Our target is the DUF4911 domain-containing protein from Veillonella intestinalis: MDESYVYFKISPTHTNYVNRILEGYEYLGVMTTLQRAEGLCMVRSTFDTAPLVRQVLGSLDIELTFLEVDQIHDF

We start from this antibody Fv, numbered sequentially along each chain: VH: QVQLQESGPGLVKPSETLSLTCTVSGYSITKFGRWNWIRQPFGKGLEWMGYINSEGDTIFNPSLKNRVTISRDTSKNQFSLKLSSVTAADTAVYYCARSTNLNYFPYWGQGTTVTVSS VL: DIQMTQSPSSLSASVGDRVTITCRASQDISYELNWYQQKPGKAPKLLIYYASNLESGVPSRFSGSGSGTDYTFTISSLQPEDIATYFCQQGYRLPLTFGGGTKLEIK

Backbone model:
């Protein structure tokens, strides 16, 4: 019940970089690639940690677009 | 550091196309960032119009998407707004602004007033 | 679209007063709420980003808080130079949307 997913899109060339950034933080969880060619990714988080995940990802100096669950079906 | 400056005609006739340019200095528009247009009718709230990102991809406010085009000239470090078929309702101050992936705006141009009038 | 409801629309207070402005989003925006100050004839100036982070160079009397749909902006001790209109803005989902503004005056 306390699960909150963070969906985002990046260039597939950045997937390893983003994963390593997330691994460097306590409490943030593991990135899953949902559609490799499209760069569609997800982090399984909690209600309390999802904002931290978004803040970390959103602060990266790469193009990254956050998605909601109703937007992931377009991929 | 990053500075943005709007330019373009202050008066546009109804049914014509409003065209504005934002000149960016102190930062390349091809580097990470989103380059936005935001407008404000006099005495009213702010409306986000859309952006072009560092890769040249554009996203527009759905309420305006059929009339809005945003483009860039990377050799001049500029990005531009075109708004077609203007009416008096498009009279506003137009701002260019830079945002990041979290979509907040630390950098704004000074704004330019565009009046739509016969 | 996410609607931002800002209150009050206008406010009059004395120098030294604590001022509070609220912003409610039509859905959860996960702390992606920003606050701007706009003085007449000027572009908006970012004060607070990501609900509670103070932008560089902004006086510490300004602060923000909140979560989910409900966010609060506070000036702990109002100064004469704080006369302005204040706006909230959500960055969570496109199209980006702004609150209607709060015009703050010194009485």

Every structure and binding change we discuss is a computational prediction, not a measurement.

Our first trial is heavy-chain R34I + light-chain Y50L. The arginine forms a salt bridge with target E63 and a hydrogen bond to the backbone of L64. The tyrosine bonds to the backbone of target P51 and leans on Q55. The binder bearing this pair is predicted to engage the target far less tightly than the starting design, which remains our incumbent, the best so far. The variant cannot be placed reliably, so we can only suspect that those polar bonds are missed.

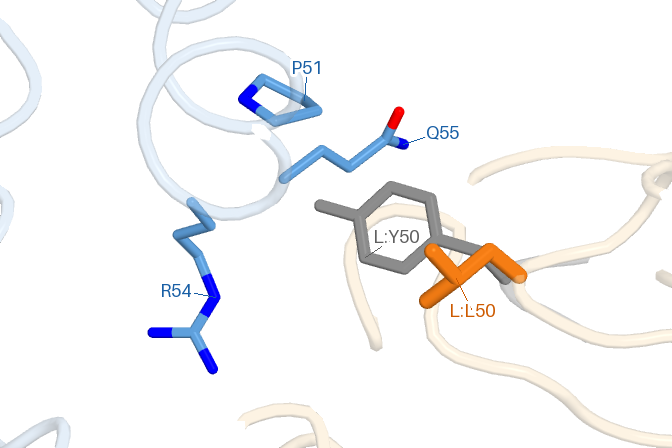
Light-chain Y50L, with the old side chain gray, the new one orange, and target P51, R54 and Q55 blue. Each close-up shows one of several predicted models, with close polar atoms joined by dashes; the description keeps to bonds found in a majority of the models.

Next comes heavy-chain T100N + light-chain D28Q. The threonine has no lasting target contact, and the aspartate just grazes target F47. This variant is expected to bind more tightly, and it becomes the incumbent. The new asparagine brushes target G58, while the glutamine still only grazes F47. Such faint contacts don't explain the gain.

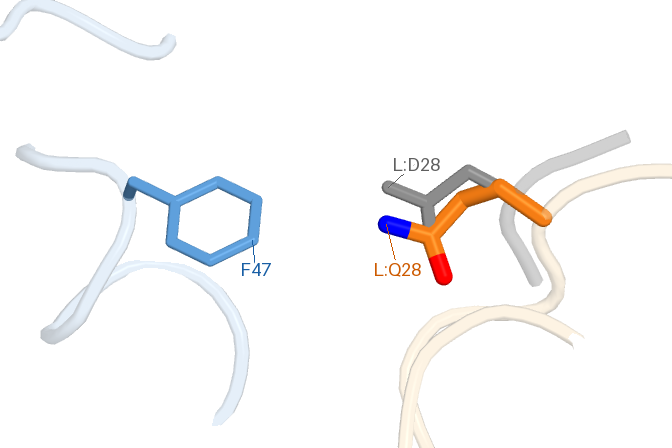
Light-chain D28Q beside target F47.

Now consider heavy-chain L102Y + light-chain Y31H, replacing residues that rest against target G58 and P51, respectively. Note that this pair is expected to weaken the complex greatly, so we drop it. The new tyrosine touches target Q55, G58 and S59 and adds hydrogen bonds to the backbone there, while the histidine stays against P51. Perhaps the larger ring fits awkwardly against the target helix, but the contacts alone don't explain the loss.

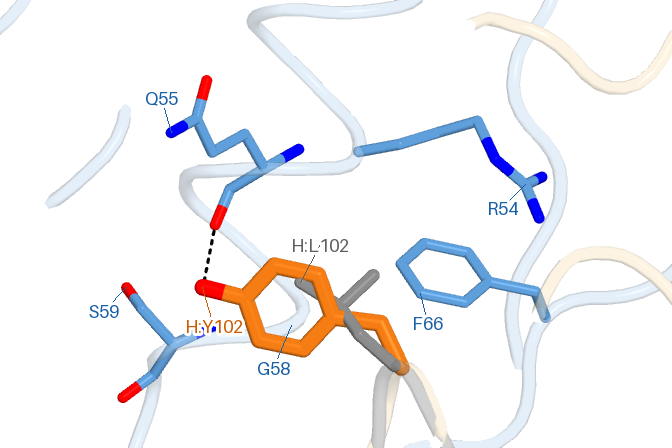
Heavy-chain L102Y with target R54, Q55, G58, S59 and F66.

Trial four is light-chain Y50L + Y92D. Y50 holds target P51 and Q55, while Y92 lies against target R54 and E68, hydrogen-bonding to the latter. The model's verdict is impaired binding, and the incumbent stays. Leucine keeps Q55 but loses the backbone bond. Aspartate gains a salt bridge and a backbone hydrogen bond with R54, yet brings its negative charge close to E68. That repulsion and the lost bonds may outweigh the gains.

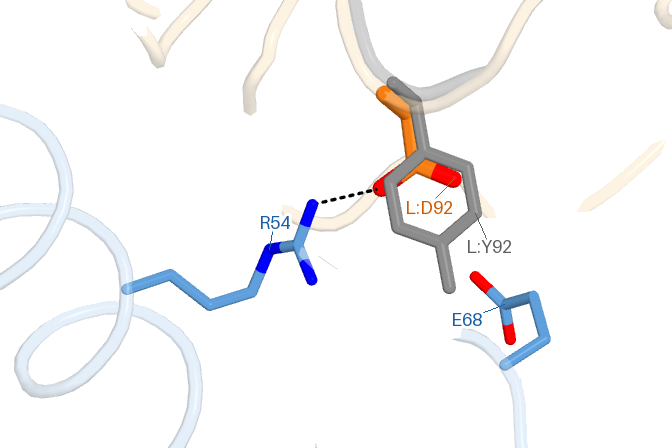
Light-chain Y92D with target R54 and E68.

We turn to heavy-chain N53L + light-chain Y31F. The asparagine touches target E63, and the tyrosine target P51. Owing to these mutations, the modelled complex weakens, and neither is kept. Both new residues retain the old partners, so the contacts offer no clear cause. Possibly the amide or the hydroxyl suits these surroundings better than bare hydrocarbon does.

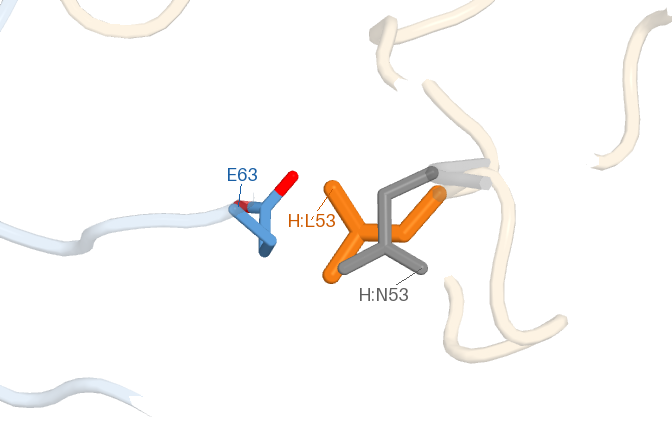
Heavy-chain N53L beside target E63.

Trial six is light-chain S30F + E32F. The serine skims target P51 and R54, and the glutamate makes a salt bridge with R54. The binder bearing both phenylalanines is predicted to engage more tightly, and takes over as incumbent. Both rings lie against R54, and light-chain F32 also reaches target F66. Elsewhere, light-chain N53 gains a hydrogen bond to target Q55, while light-chain Y92 leaves R54. Aromatic rings can stack against arginine, which may more than repay the lost salt bridge.

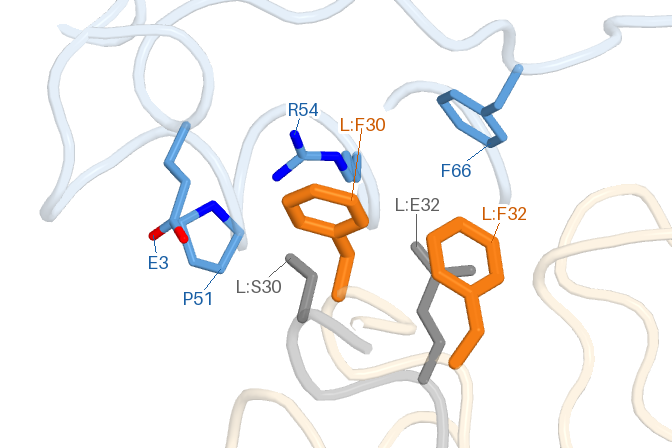
Light-chain S30F + E32F with target E3, P51, R54 and F66.

What about light-chain Y50S + R93L? The tyrosine covers target P51 and Q55, with its bond to the P51 backbone, and the arginine now pairs with target E68. This variant is computed to bind far less tightly than the incumbent, so we set it aside. Serine hydrogen-bonds to Q55 but loses P51, and light-chain N53 loses its own bond to Q55. Leucine touches target L67 and E68 but offers no charge. Losing the ring, the salt bridge or both probably accounts for the drop.

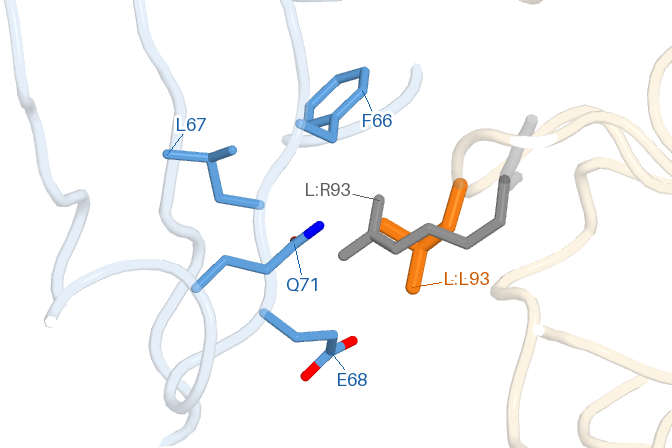
Light-chain R93L with target F66, L67, E68 and Q71.

Trial eight brings heavy-chain P106D + light-chain Y92V. The proline makes no consistent target contact, and the tyrosine rests on target E68. Note that the pair is expected to strengthen the complex, so both mutations carry forward. The aspartate also lacks a steady partner, and valine only skims target F66, but light-chain R93 gains contact with target Q71. A smaller neighbour may let that arginine settle, though we can't separate this from an indirect effect of replacing the proline.

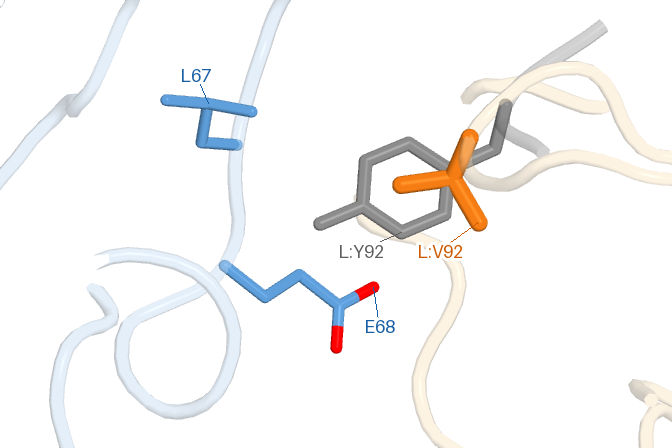
Light-chain Y92V with target L67 and E68.

Next, light-chain Q28D + F30S restores two starting residues. In the incumbent, the glutamine hydrogen-bonds to target E3, and the ring lies against E3 and R54. The model reports impaired binding, and the incumbent stands. Aspartate now merely brushes target E68, and serine R54. This suggests that the lost contacts help, without telling us which position matters more.

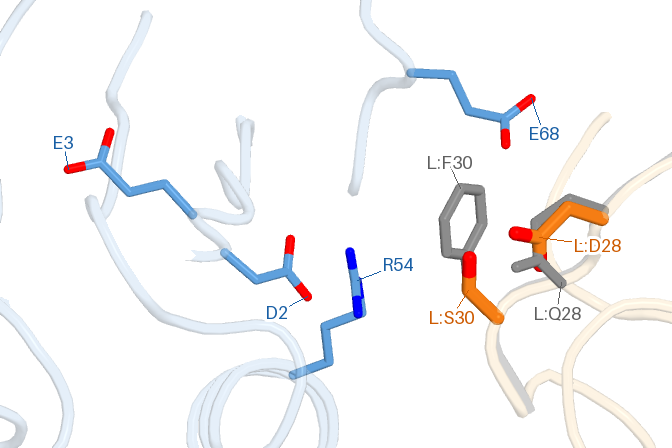
Light-chain Q28D + F30S with target D2, E3, R54 and E68.

Trial ten is heavy-chain R34Y + light-chain Y50Q. Recall that the arginine holds target E63 and the L64 backbone, and the tyrosine target P51 and Q55. Owing to this pair, the predicted complex weakens sharply, and we discard it. No trustworthy arrangement emerges, so we have no new contacts to read. Like isoleucine earlier, tyrosine cannot supply a positive charge for E63, but both trials also remove light-chain Y50.

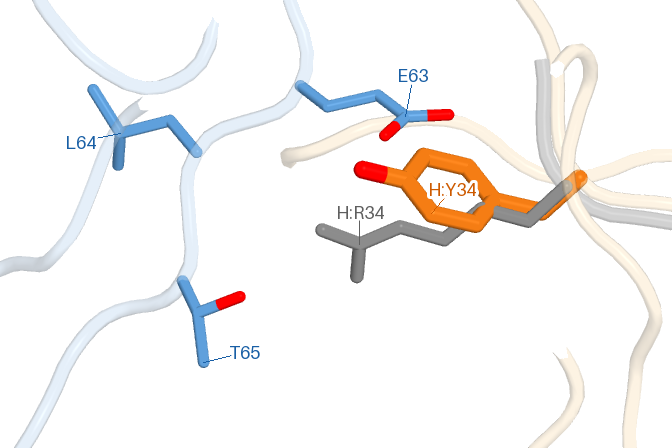
Heavy-chain R34Y with target E63, L64 and T65.

Now take heavy-chain F32I + light-chain N53F. This phenylalanine lies along target loop residues D61, I62 and E63, and the asparagine bonds to target Q55. The binder bearing these mutations is predicted to engage less tightly than the incumbent, which stays. Isoleucine keeps the loop contacts, although heavy-chain N101 loses its bond to the target L60 backbone. The new ring touches Q55 but cannot replace the hydrogen bond, a plausible cost.

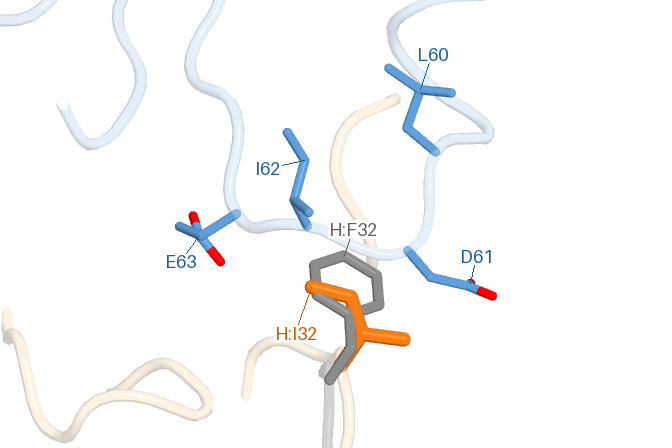
Heavy-chain F32I with target L60, D61, I62 and E63.

Trial twelve, light-chain F30G + Y50D, replaces the ring on target E3 and R54 and the ring on target P51 and Q55. This variant is expected to bind less tightly, and is not kept. Glycine hardly reaches target E68, while aspartate forms a salt bridge with R54. Other contacts shift: light-chain Y31 moves from P51 to R54, and heavy-chain L102 and light-chain V92 settle against target F66. Heavy-chain N101 loses its bond to target L60, and light-chain R93 its salt bridge to E68. Apparently the new contacts don't repay the old.

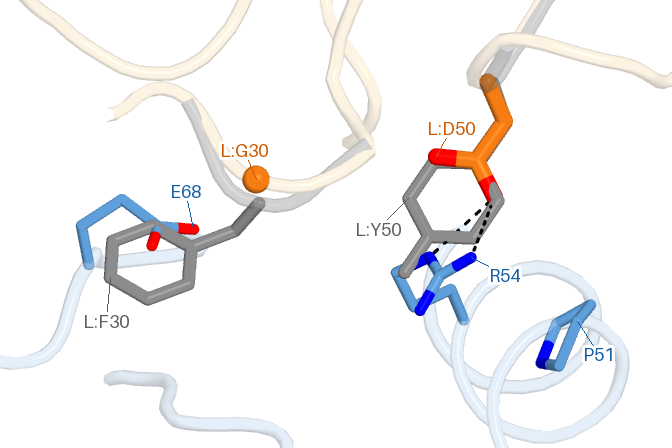
Light-chain F30G + Y50D with target P51, R54 and E68, the old binder overlaid on the new pose.

Consider heavy-chain F32I + G33A. The phenylalanine again starts against target D61, I62 and E63, while the glycine has no steady partner. The model returns essentially unaltered binding, so we keep the incumbent. Isoleucine retains D61 and I62, and alanine finds no lasting contact. Heavy-chain L102 gains target F66, light-chain V92 gains target E68, and heavy-chain N101 again loses its L60 bond. F32I seems tolerable here, which points tentatively to light-chain N53F as the problem in trial eleven.

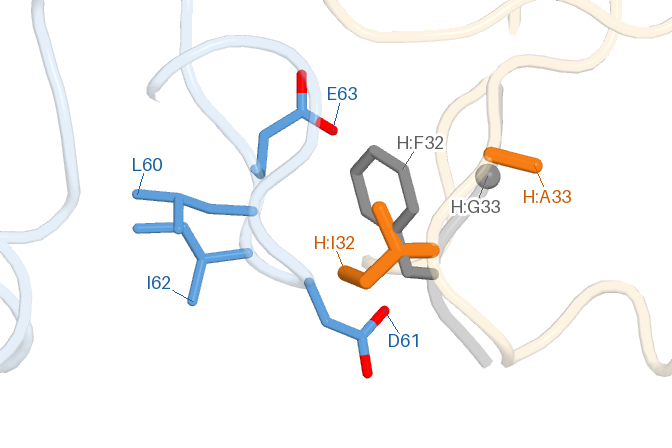
Heavy-chain F32I + G33A with target L60, D61, I62 and E63.

Trial fourteen is heavy-chain L102W + light-chain Y50P. The leucine sits against target G58, and the tyrosine against target P51 and Q55. Owing to these mutations, the computed complex weakens greatly, and the incumbent holds. The variant's placement is too uncertain to interpret. Tryptophan may crowd the helix, as tyrosine may have at that position, and proline offers neither an aromatic ring nor a hydroxyl.

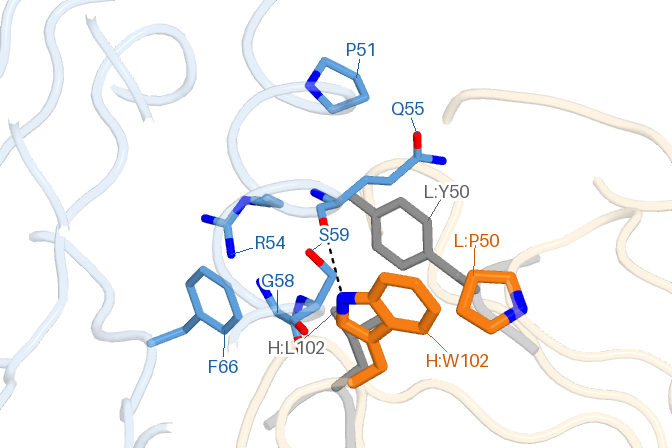
Heavy-chain L102W + light-chain Y50P with target P51, R54, Q55, G58, S59 and F66.

Now we try light-chain F30D + N53R. The ring contacts target E3 and R54, and the asparagine bonds to target Q55. Note that this pair is expected to weaken the complex severely, so it is dropped. Arginine preserves a hydrogen bond to Q55, but aspartate lands near target E68, and light-chain R93 loses its salt bridge there. Charge repulsion is a likely contributor, echoing trial four.

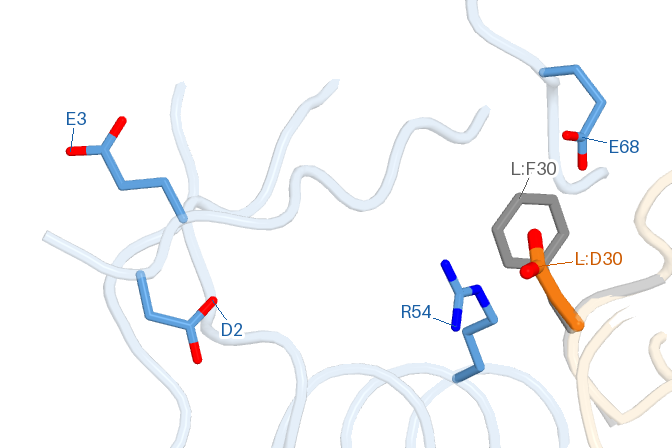
Light-chain F30D with target D2, E3, R54 and E68.

Our best design is therefore the one from trial eight, carrying heavy-chain T100N + P106D and light-chain D28Q + S30F + E32F + Y92V. It is predicted to bind far better than the start, with moderate confidence in its modelled interface.

Here is its sequence: VH: QVQLQESGPGLVKPSETLSLTCTVSGYSITKFGRWNWIRQPFGKGLEWMGYINSEGDTIFNPSLKNRVTISRDTSKNQFSLKLSSVTAADTAVYYCARSNNLNYFDYWGQGTTVTVSS VL: DIQMTQSPSSLSASVGDRVTITCRASQQIFYFLNWYQQKPGKAPKLLIYYASNLESGVPSRFSGSGSGTDYTFTISSLQPEDIATYFCQQGVRLPLTFGGGTKLEIK

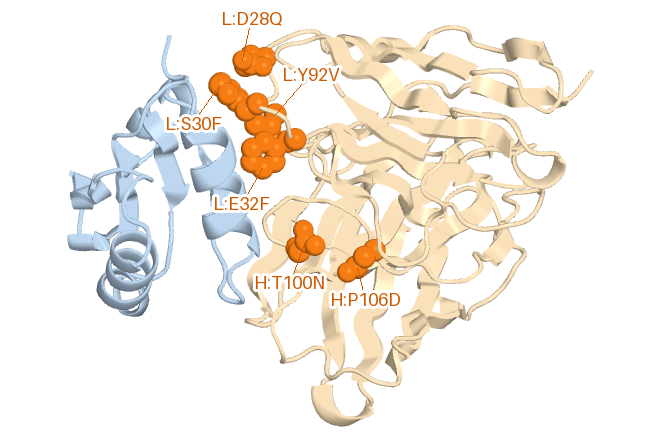
The whole final complex, with the target pale blue, the binder pale orange, and side chains that differ from the start as orange spheres.

So what does this target want? Our mutations all come in pairs, so preferences at single positions remain inferences. On the heavy chain, the predictions favor a positive R34 facing target E63 and a modest aliphatic L102 against G58. Heavy-chain N101, never mutated, supplies hydrogen bonds to the target loop's backbone, and heavy-chain position 32 seems to accept either phenylalanine or isoleucine.

On the light chain, they favor aromatic rings at 30 and 32 around target R54, and tyrosines at 31 and 50 by target P51. Amides at light-chain 28 and 53 suit target E3 and Q55, while a small valine at 92 sits beside a positive R93 that meets target E68 and D70. The predictions argue against replacing light-chain Y50, putting large rings at heavy-chain 102, or bringing acidic side chains near target E68.